Editing a nanobody against an Acidianus DUF7347 protein

A tyrosine stands out from a helix of the target, a DUF7347 domain-containing protein from Acidianus, and two loops of the starting nanobody meet at its ring. Nothing here has been tested in the lab: the structures and all effects on binding are a model's predictions.

Target sequence, possibly one domain of the protein: MYENVMKSLVKENGFKEYSRDLLMDLNRIIKDKTRKNILIYLKNKGKAAYSEILRDMKLSTGKLNYHLKILELLIEKEGEYYKLNEKGNNSLV

Starting binder: QVQLVESGGGLVQVGGSLRLSCVVSGSDIAGGIMGWYRQAPGKRREMVADILPLGRTSYAGSVKGRFTISRDNAKKTSYLQMNNVKPEDTGVYYCRLESEEDYWGQGTQVTVSS

The predicted pose of the binder on its target:
Amino acid sequence: MYENVMKSLVKENGFKEYSRDLLMDLNRIIKDKTRKNILIYLKNKGKAAYSEILRDMKLSTGKLNYHLKILELLIEKEGEYYKLNEKGNNSLV
Amino acid sequence: QVQLVESGGGLVQVGGSLRLSCVVSGSDIAGGIMGWYRQAPGKRREMVADILPLGRTSYAGSVKGRFTISRDNAKKTSYLQMNNVKPEDTGVYYCRLESEEDYWGQGTQVTVSS
Repeated sequence: MYENVMKSLVKENGFKEYSRDLLMDLNRIIKDKTRKNILIYLKNKGKAAYSEILRDMKLSTGKLNYHLKILELLIEKEGEYYKLNEKGNNSLV
Repeated sequence: QVQLVESGGGLVQVGGSLRLSCVVSGSDIAGGIMGWYRQAPGKRREMVADILPLGRTSYAGSVKGRFTISRDNAKKTSYLQMNNVKPEDTGVYYCRLESEEDYWGQGTQVTVSS
């Protein structure tokens, strides 16, 4: 999972070198159980509205807002729906 | 116990610069969102800037281009560099750490004088 996110970032940014601190931060982002579950939920559903995620994941609005902000590199918004972007799909391998 | 302590506030002349610091104790900040908010007398507290764990920043339109938020995870510190300050920047500035829990500092006064 960590290596897949790294490969995706290199591909999009060419041969840009990432610092060890950045890679550790990315690993922390994808290792959190709640964020991983949100990513899996979005992958299985294809896309979901905020209210659907909130209800189905049984999260408070504060917790969901926090996690969605952290997940910005791995998700995108299409109208009122959240979905995985290419990096998000790759992070679940 | 998590505590956020702001410092660096005070009196600054119009067009001048000031740097605010927020030191966090009782938690690391690496996974959290650090933010700065301000409240002028008689007004609601408003977002000034925030910075995500990976370094992405966002700013209120009124401060964009003049203020810069940064973080130093090793020192558990967030900074707000305020340049070219205006009278409307006067207020109490609050630091925020947003994670699974939401933490606020007590605030530091910034007063912009002519």

Numbering runs sequentially along each chain, without an antibody scheme. The tyrosine is target Y66, and the site around it mixes greasy and charged side chains. Each mutant is made from, and compared with, the template, meaning the best design so far.

1. Q: Would you expect I33W, in CDR1, to destabilise the binder–target complex? A: Yes, the complex is likely destabilised, and greatly. Binder I33 rests against target Y66, K69 and I70, whereas the mutant cannot be placed reliably. Tryptophan is probably too bulky for this space.

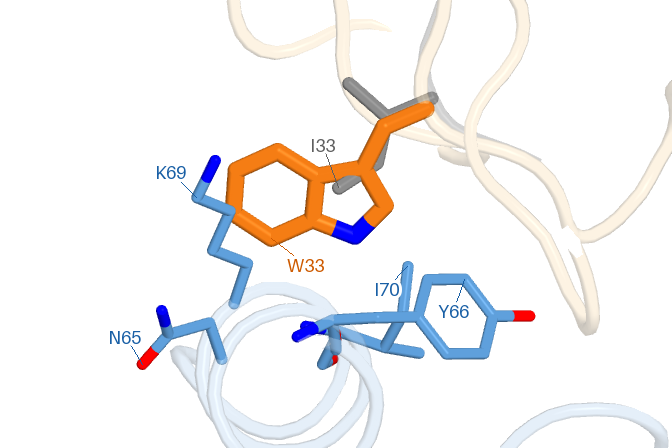
I33W laid onto the earlier pose beside target Y66, K69 and I70, with the old side chain gray, the new one orange and target residues blue. Only one of the repeated predictions is pictured each time, with dashes for its possible hydrogen bonds; the text follows the consensus of the predictions, so the two can differ.

2. Q: Describe the change in predicted affinity resulting from S99L, in CDR3. A: Predicted affinity falls. The small serine lies against target Y66, and with leucine the model finds no convincing arrangement. A larger side chain may crowd the ring.

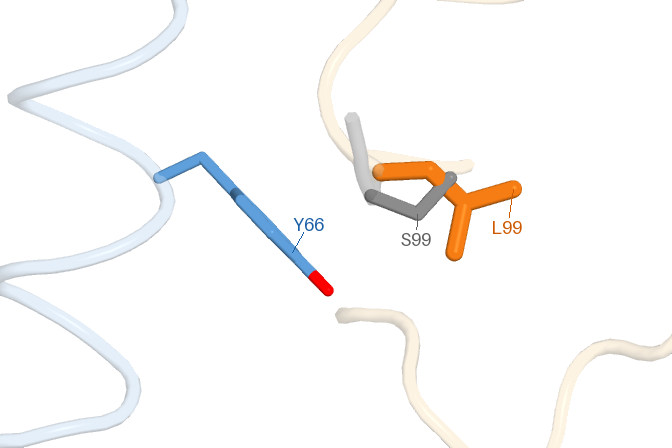
S99L with target Y66.

3. Q: I'd welcome your opinion on whether A30T, in CDR1, pushes the binder's affinity up or down. A: Neither direction, the model suggests. Alanine only grazes target R28, and threonine leans on it more fully. That extra touch seems to add little, and the template keeps alanine.

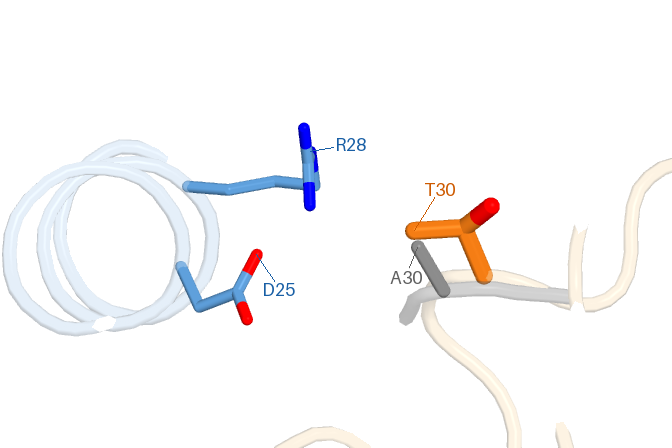
A30T with target D25 and R28.

4. Q: State how L52S, in CDR2, alters the interaction between binder and target. A: The predicted interaction is essentially unaltered. Leucine touches target E72, while serine makes no lasting contact. A greasy group beside a charged one apparently contributes little. The template stays as it is.

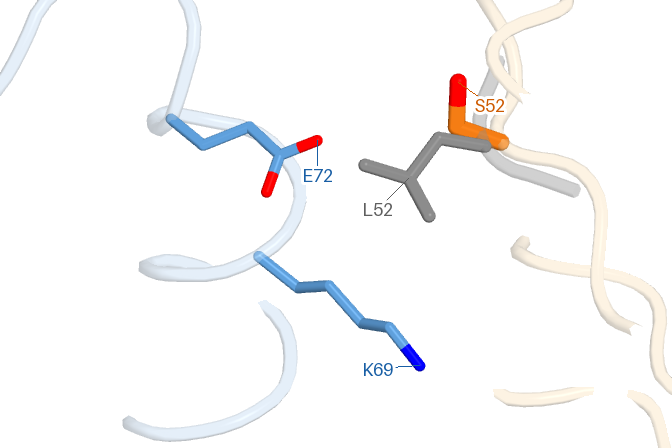
L52S with target K69 and E72.

5. Q: Would you expect P53V, in CDR2, to destabilise the complex? A: Yes, it is likely destabilised. Proline sits against target I70, and the valine mutant has no dependable placement. Both are nonpolar, so proline's hold on the loop's shape may be what matters.

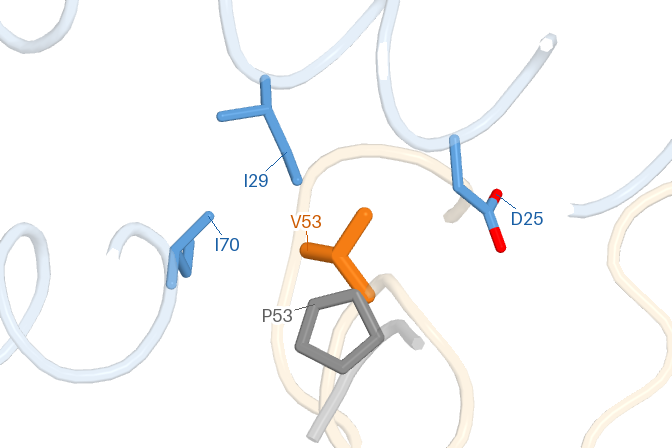
P53V with target D25, I29 and I70.

6. Q: How does predicted affinity change with L54P, in CDR2? A: It holds about steady. Leucine reaches target D25, I29 and L73, while proline keeps only D25. The contacts do not explain why shedding greasy partners costs so little. Leucine remains in the template.

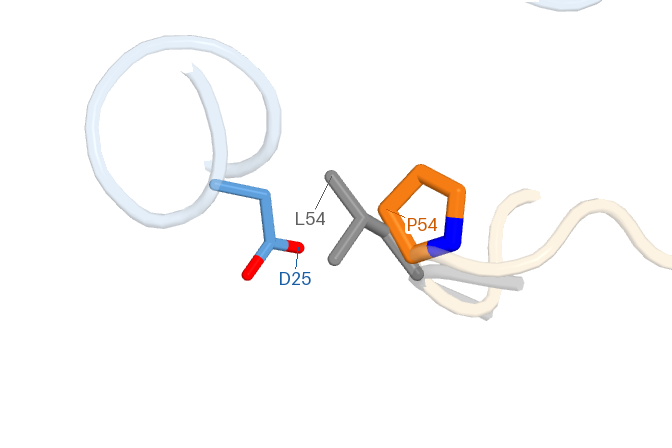
L54P with target D25, the old binder laid onto the new pose.

7. Q: Does G31D, in CDR1, push affinity up or down? A: Up, and by a large predicted margin. Aspartate keeps glycine's backbone hydrogen bond to target Y66 and adds a salt bridge to target R28. This charge pairing seems to outweigh the loss of binder E100's contact and salt bridge with target K63. The mutant becomes the template.

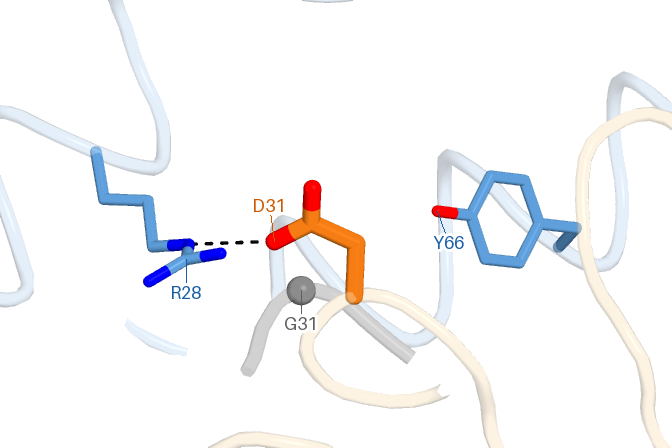
G31D with target R28 and Y66.

8. Q: State how R56G, in CDR2, alters the interaction. A: The predicted interaction is greatly diminished. Arginine lies along target E72 and forms a salt bridge with it, while glycine has no stable hold on the target. The charge pair probably anchors this loop, though glycine may also loosen the backbone.

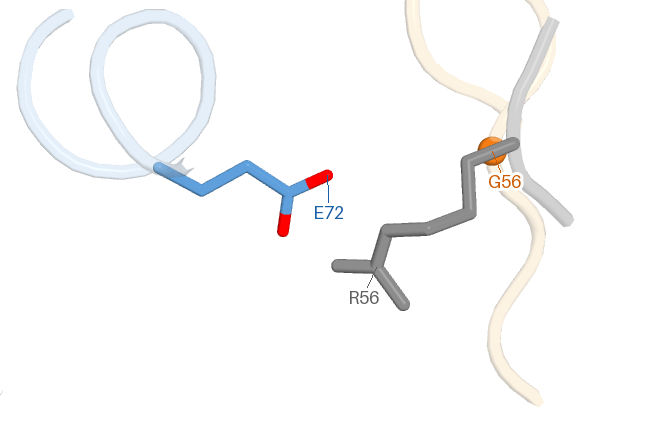
R56G with target E72.

9. Q: Would you expect L52H, in CDR2, to destabilise the complex? A: No, the complex is likely stabilised. Where leucine only meets target E72, histidine fits against I70 and E72 and hydrogen-bonds to the backbone of K69 and I70. A polar ring seems well suited to these backbone groups.

   Elsewhere, binder D31 settles against target R28 and gains a salt bridge to R35, and binder L54 reaches target L26. Binder I33 and E98 leave target Y66, and binder E100 moves clear of the like-charged target D32. The template now carries G31D+L52H.

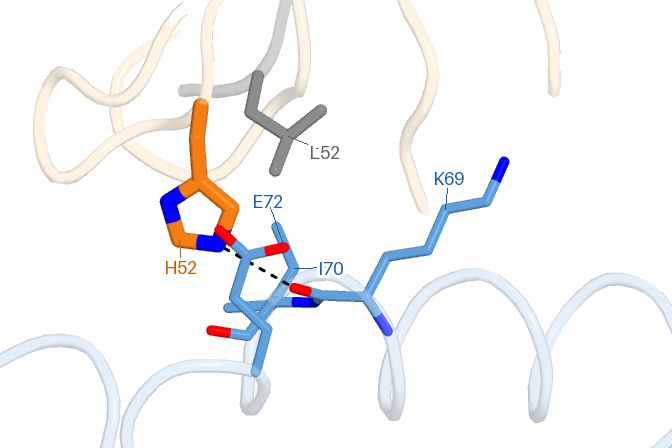
L52H with target K69, I70 and E72.

10. Q: Describe the change in predicted affinity resulting from L54F. A: Predicted affinity falls. Phenylalanine keeps target D25 and I29 but trades L26 and L73 for R28 and I70. Binder D31 loses its salt bridge to target R35, and binder H52 its hydrogen bond to target K69. The larger ring appears to unsettle its neighbours.

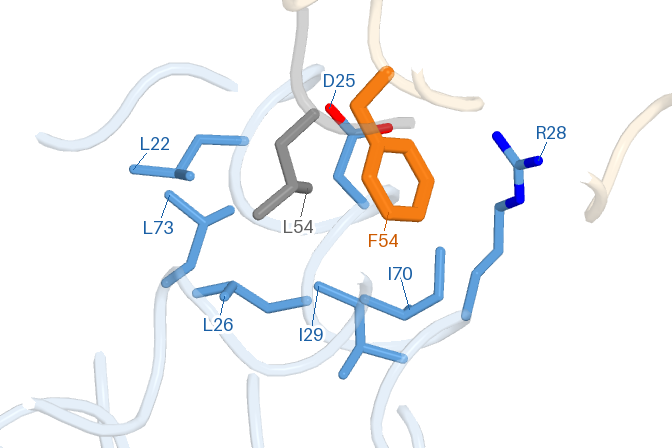
L54F with target D25, L26, R28, I29, I70 and L73.

11. Q: In your opinion, does D31N push affinity up or down? A: Down, by prediction. Asparagine keeps the backbone bond to target Y66 and hydrogen-bonds to R28, but the salt bridges to R28 and R35 are gone. Since the shapes are so alike, this points to the value of the negative charge.

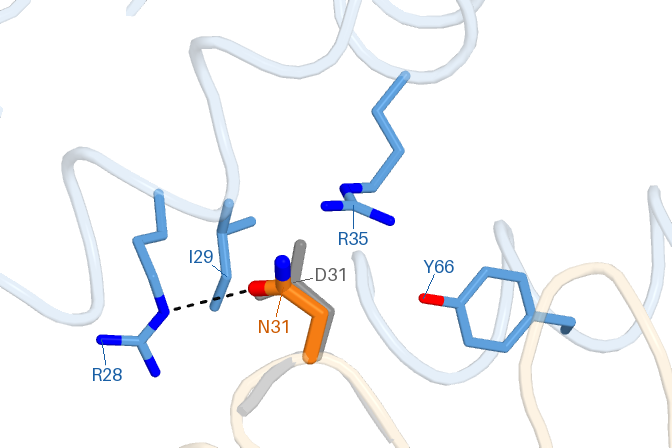
D31N with target R28, R35 and Y66.

12. Q: State how D31W alters the interaction. A: The modelled interaction is diminished. Tryptophan spreads over target D25, R28, I29 and I70 and keeps the backbone bond to Y66, but forms no salt bridges. Binder A30 loses its hydrogen bond to target R28, and binder H52 its bond to target I70. Broader contact does not seem to replace these polar links.

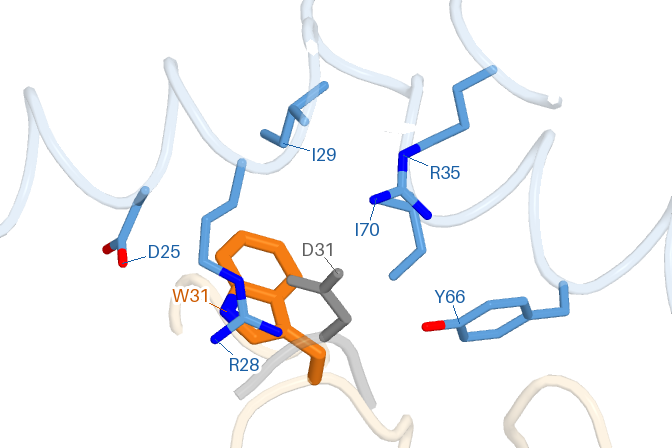
D31W with target D25, R28, I29, R35, Y66 and I70.

13. Q: Would you expect E100Q, in CDR3, to destabilise the complex? A: Yes, it is likely destabilised. Glutamate lies against target K63, Y66 and H67 and hydrogen-bonds to H67, while glutamine merely brushes them. The negative charge may help draw the side chain toward the lysine and histidine.

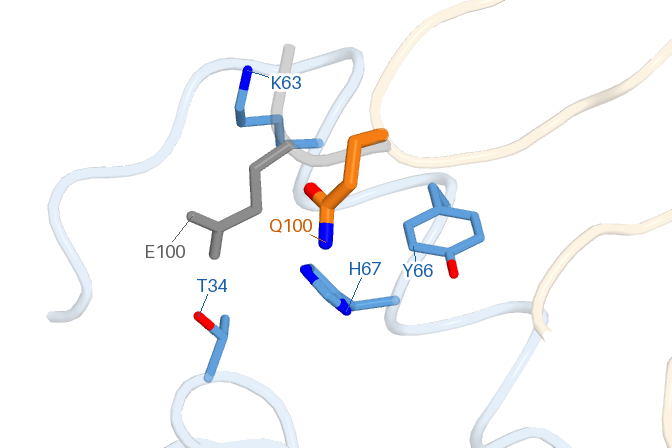
E100Q with target K63, Y66 and H67.

14. Q: What happens to predicted affinity with S99G? A: It falls. Glycine hardly reaches target Y66, where serine makes contact, and binder D31 loses its bridge to target R35. With leucine also faring poorly, the position seems to need a small side chain, though more than glycine offers.

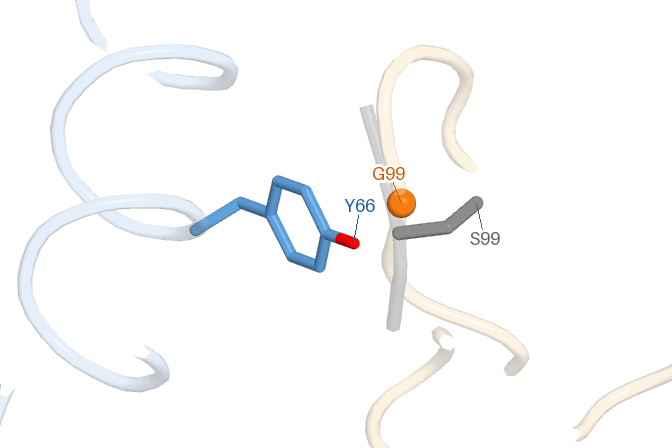
S99G with target Y66.

15. Q: Would you say E100D pushes affinity up or down? A: Down, the model predicts. Aspartate keeps the charge and the hydrogen bond to target H67, but no longer rests against K63, Y66 or H67. Binder D31 also loses its bridge to target R35. Taken with E100Q, this suggests that both length and charge count.

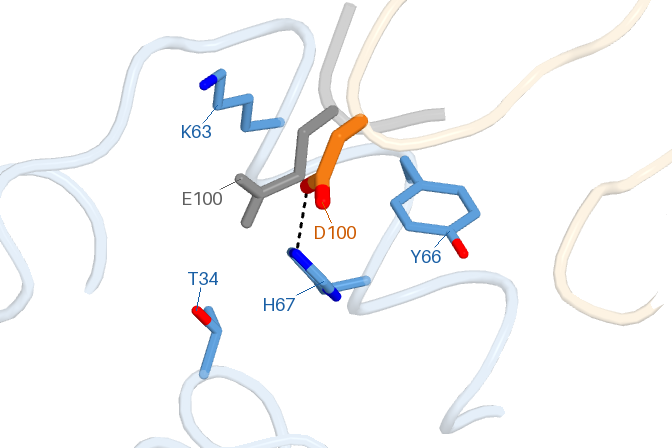
E100D with target K63, Y66 and H67.

16. Q: State how H52N alters the interaction. A: The predicted interaction is diminished. Asparagine only skims target K69 and E72, giving up histidine's hydrogen bonds to the target backbone and its contact with I70. Binder D31 again loses target R35. Polarity alone seems insufficient without the ring's reach and shape.

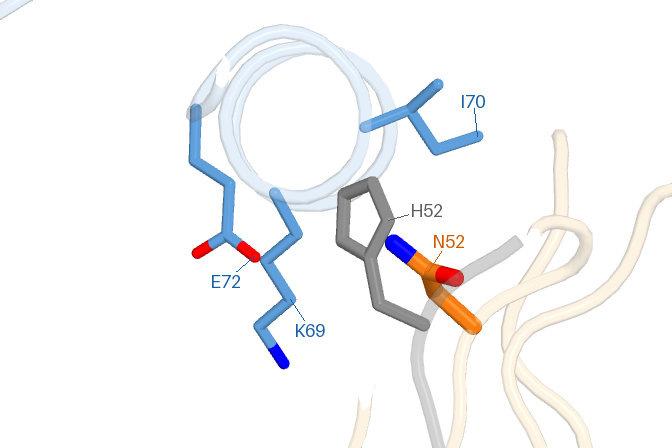
H52N with target K69, I70 and E72.

The best design overall is G31D+L52H. It is predicted to bind far better than the starting nanobody, and its modelled interface is moderately confident.

Final binder: QVQLVESGGGLVQVGGSLRLSCVVSGSDIADGIMGWYRQAPGKRREMVADIHPLGRTSYAGSVKGRFTISRDNAKKTSYLQMNNVKPEDTGVYYCRLESEEDYWGQGTQVTVSS

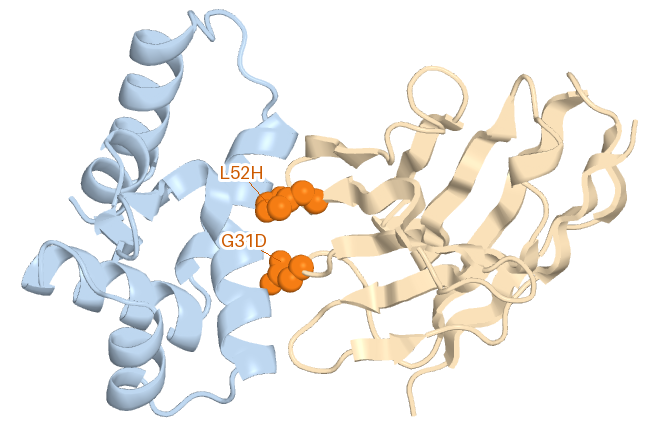
The whole final complex, with the target pale blue, the binder pale orange and the side chains that differ from the start as orange spheres.

What does this target want from a binder? The predictions favor matched charges: aspartate at binder position 31 for target R28 and R35, arginine at 56 for target E72, and glutamate at 100 beside target K63 and H67. They also favor histidine at 52, where it can hydrogen-bond to the target backbone at K69 and I70. Binder E98 pairs with target K69, though no mutant probes it.

Between these polar anchors, the predictions favor modest side chains: isoleucine at binder 33 and proline at 53 against target I70, serine at 99 against target Y66, and leucine at 54, where proline is tolerated in the starting design. They disfavor added bulk at binder 31, 33, 54 and 99, removing the charge at 31, 56 or 100, and shortening the side chain at 99 or 100.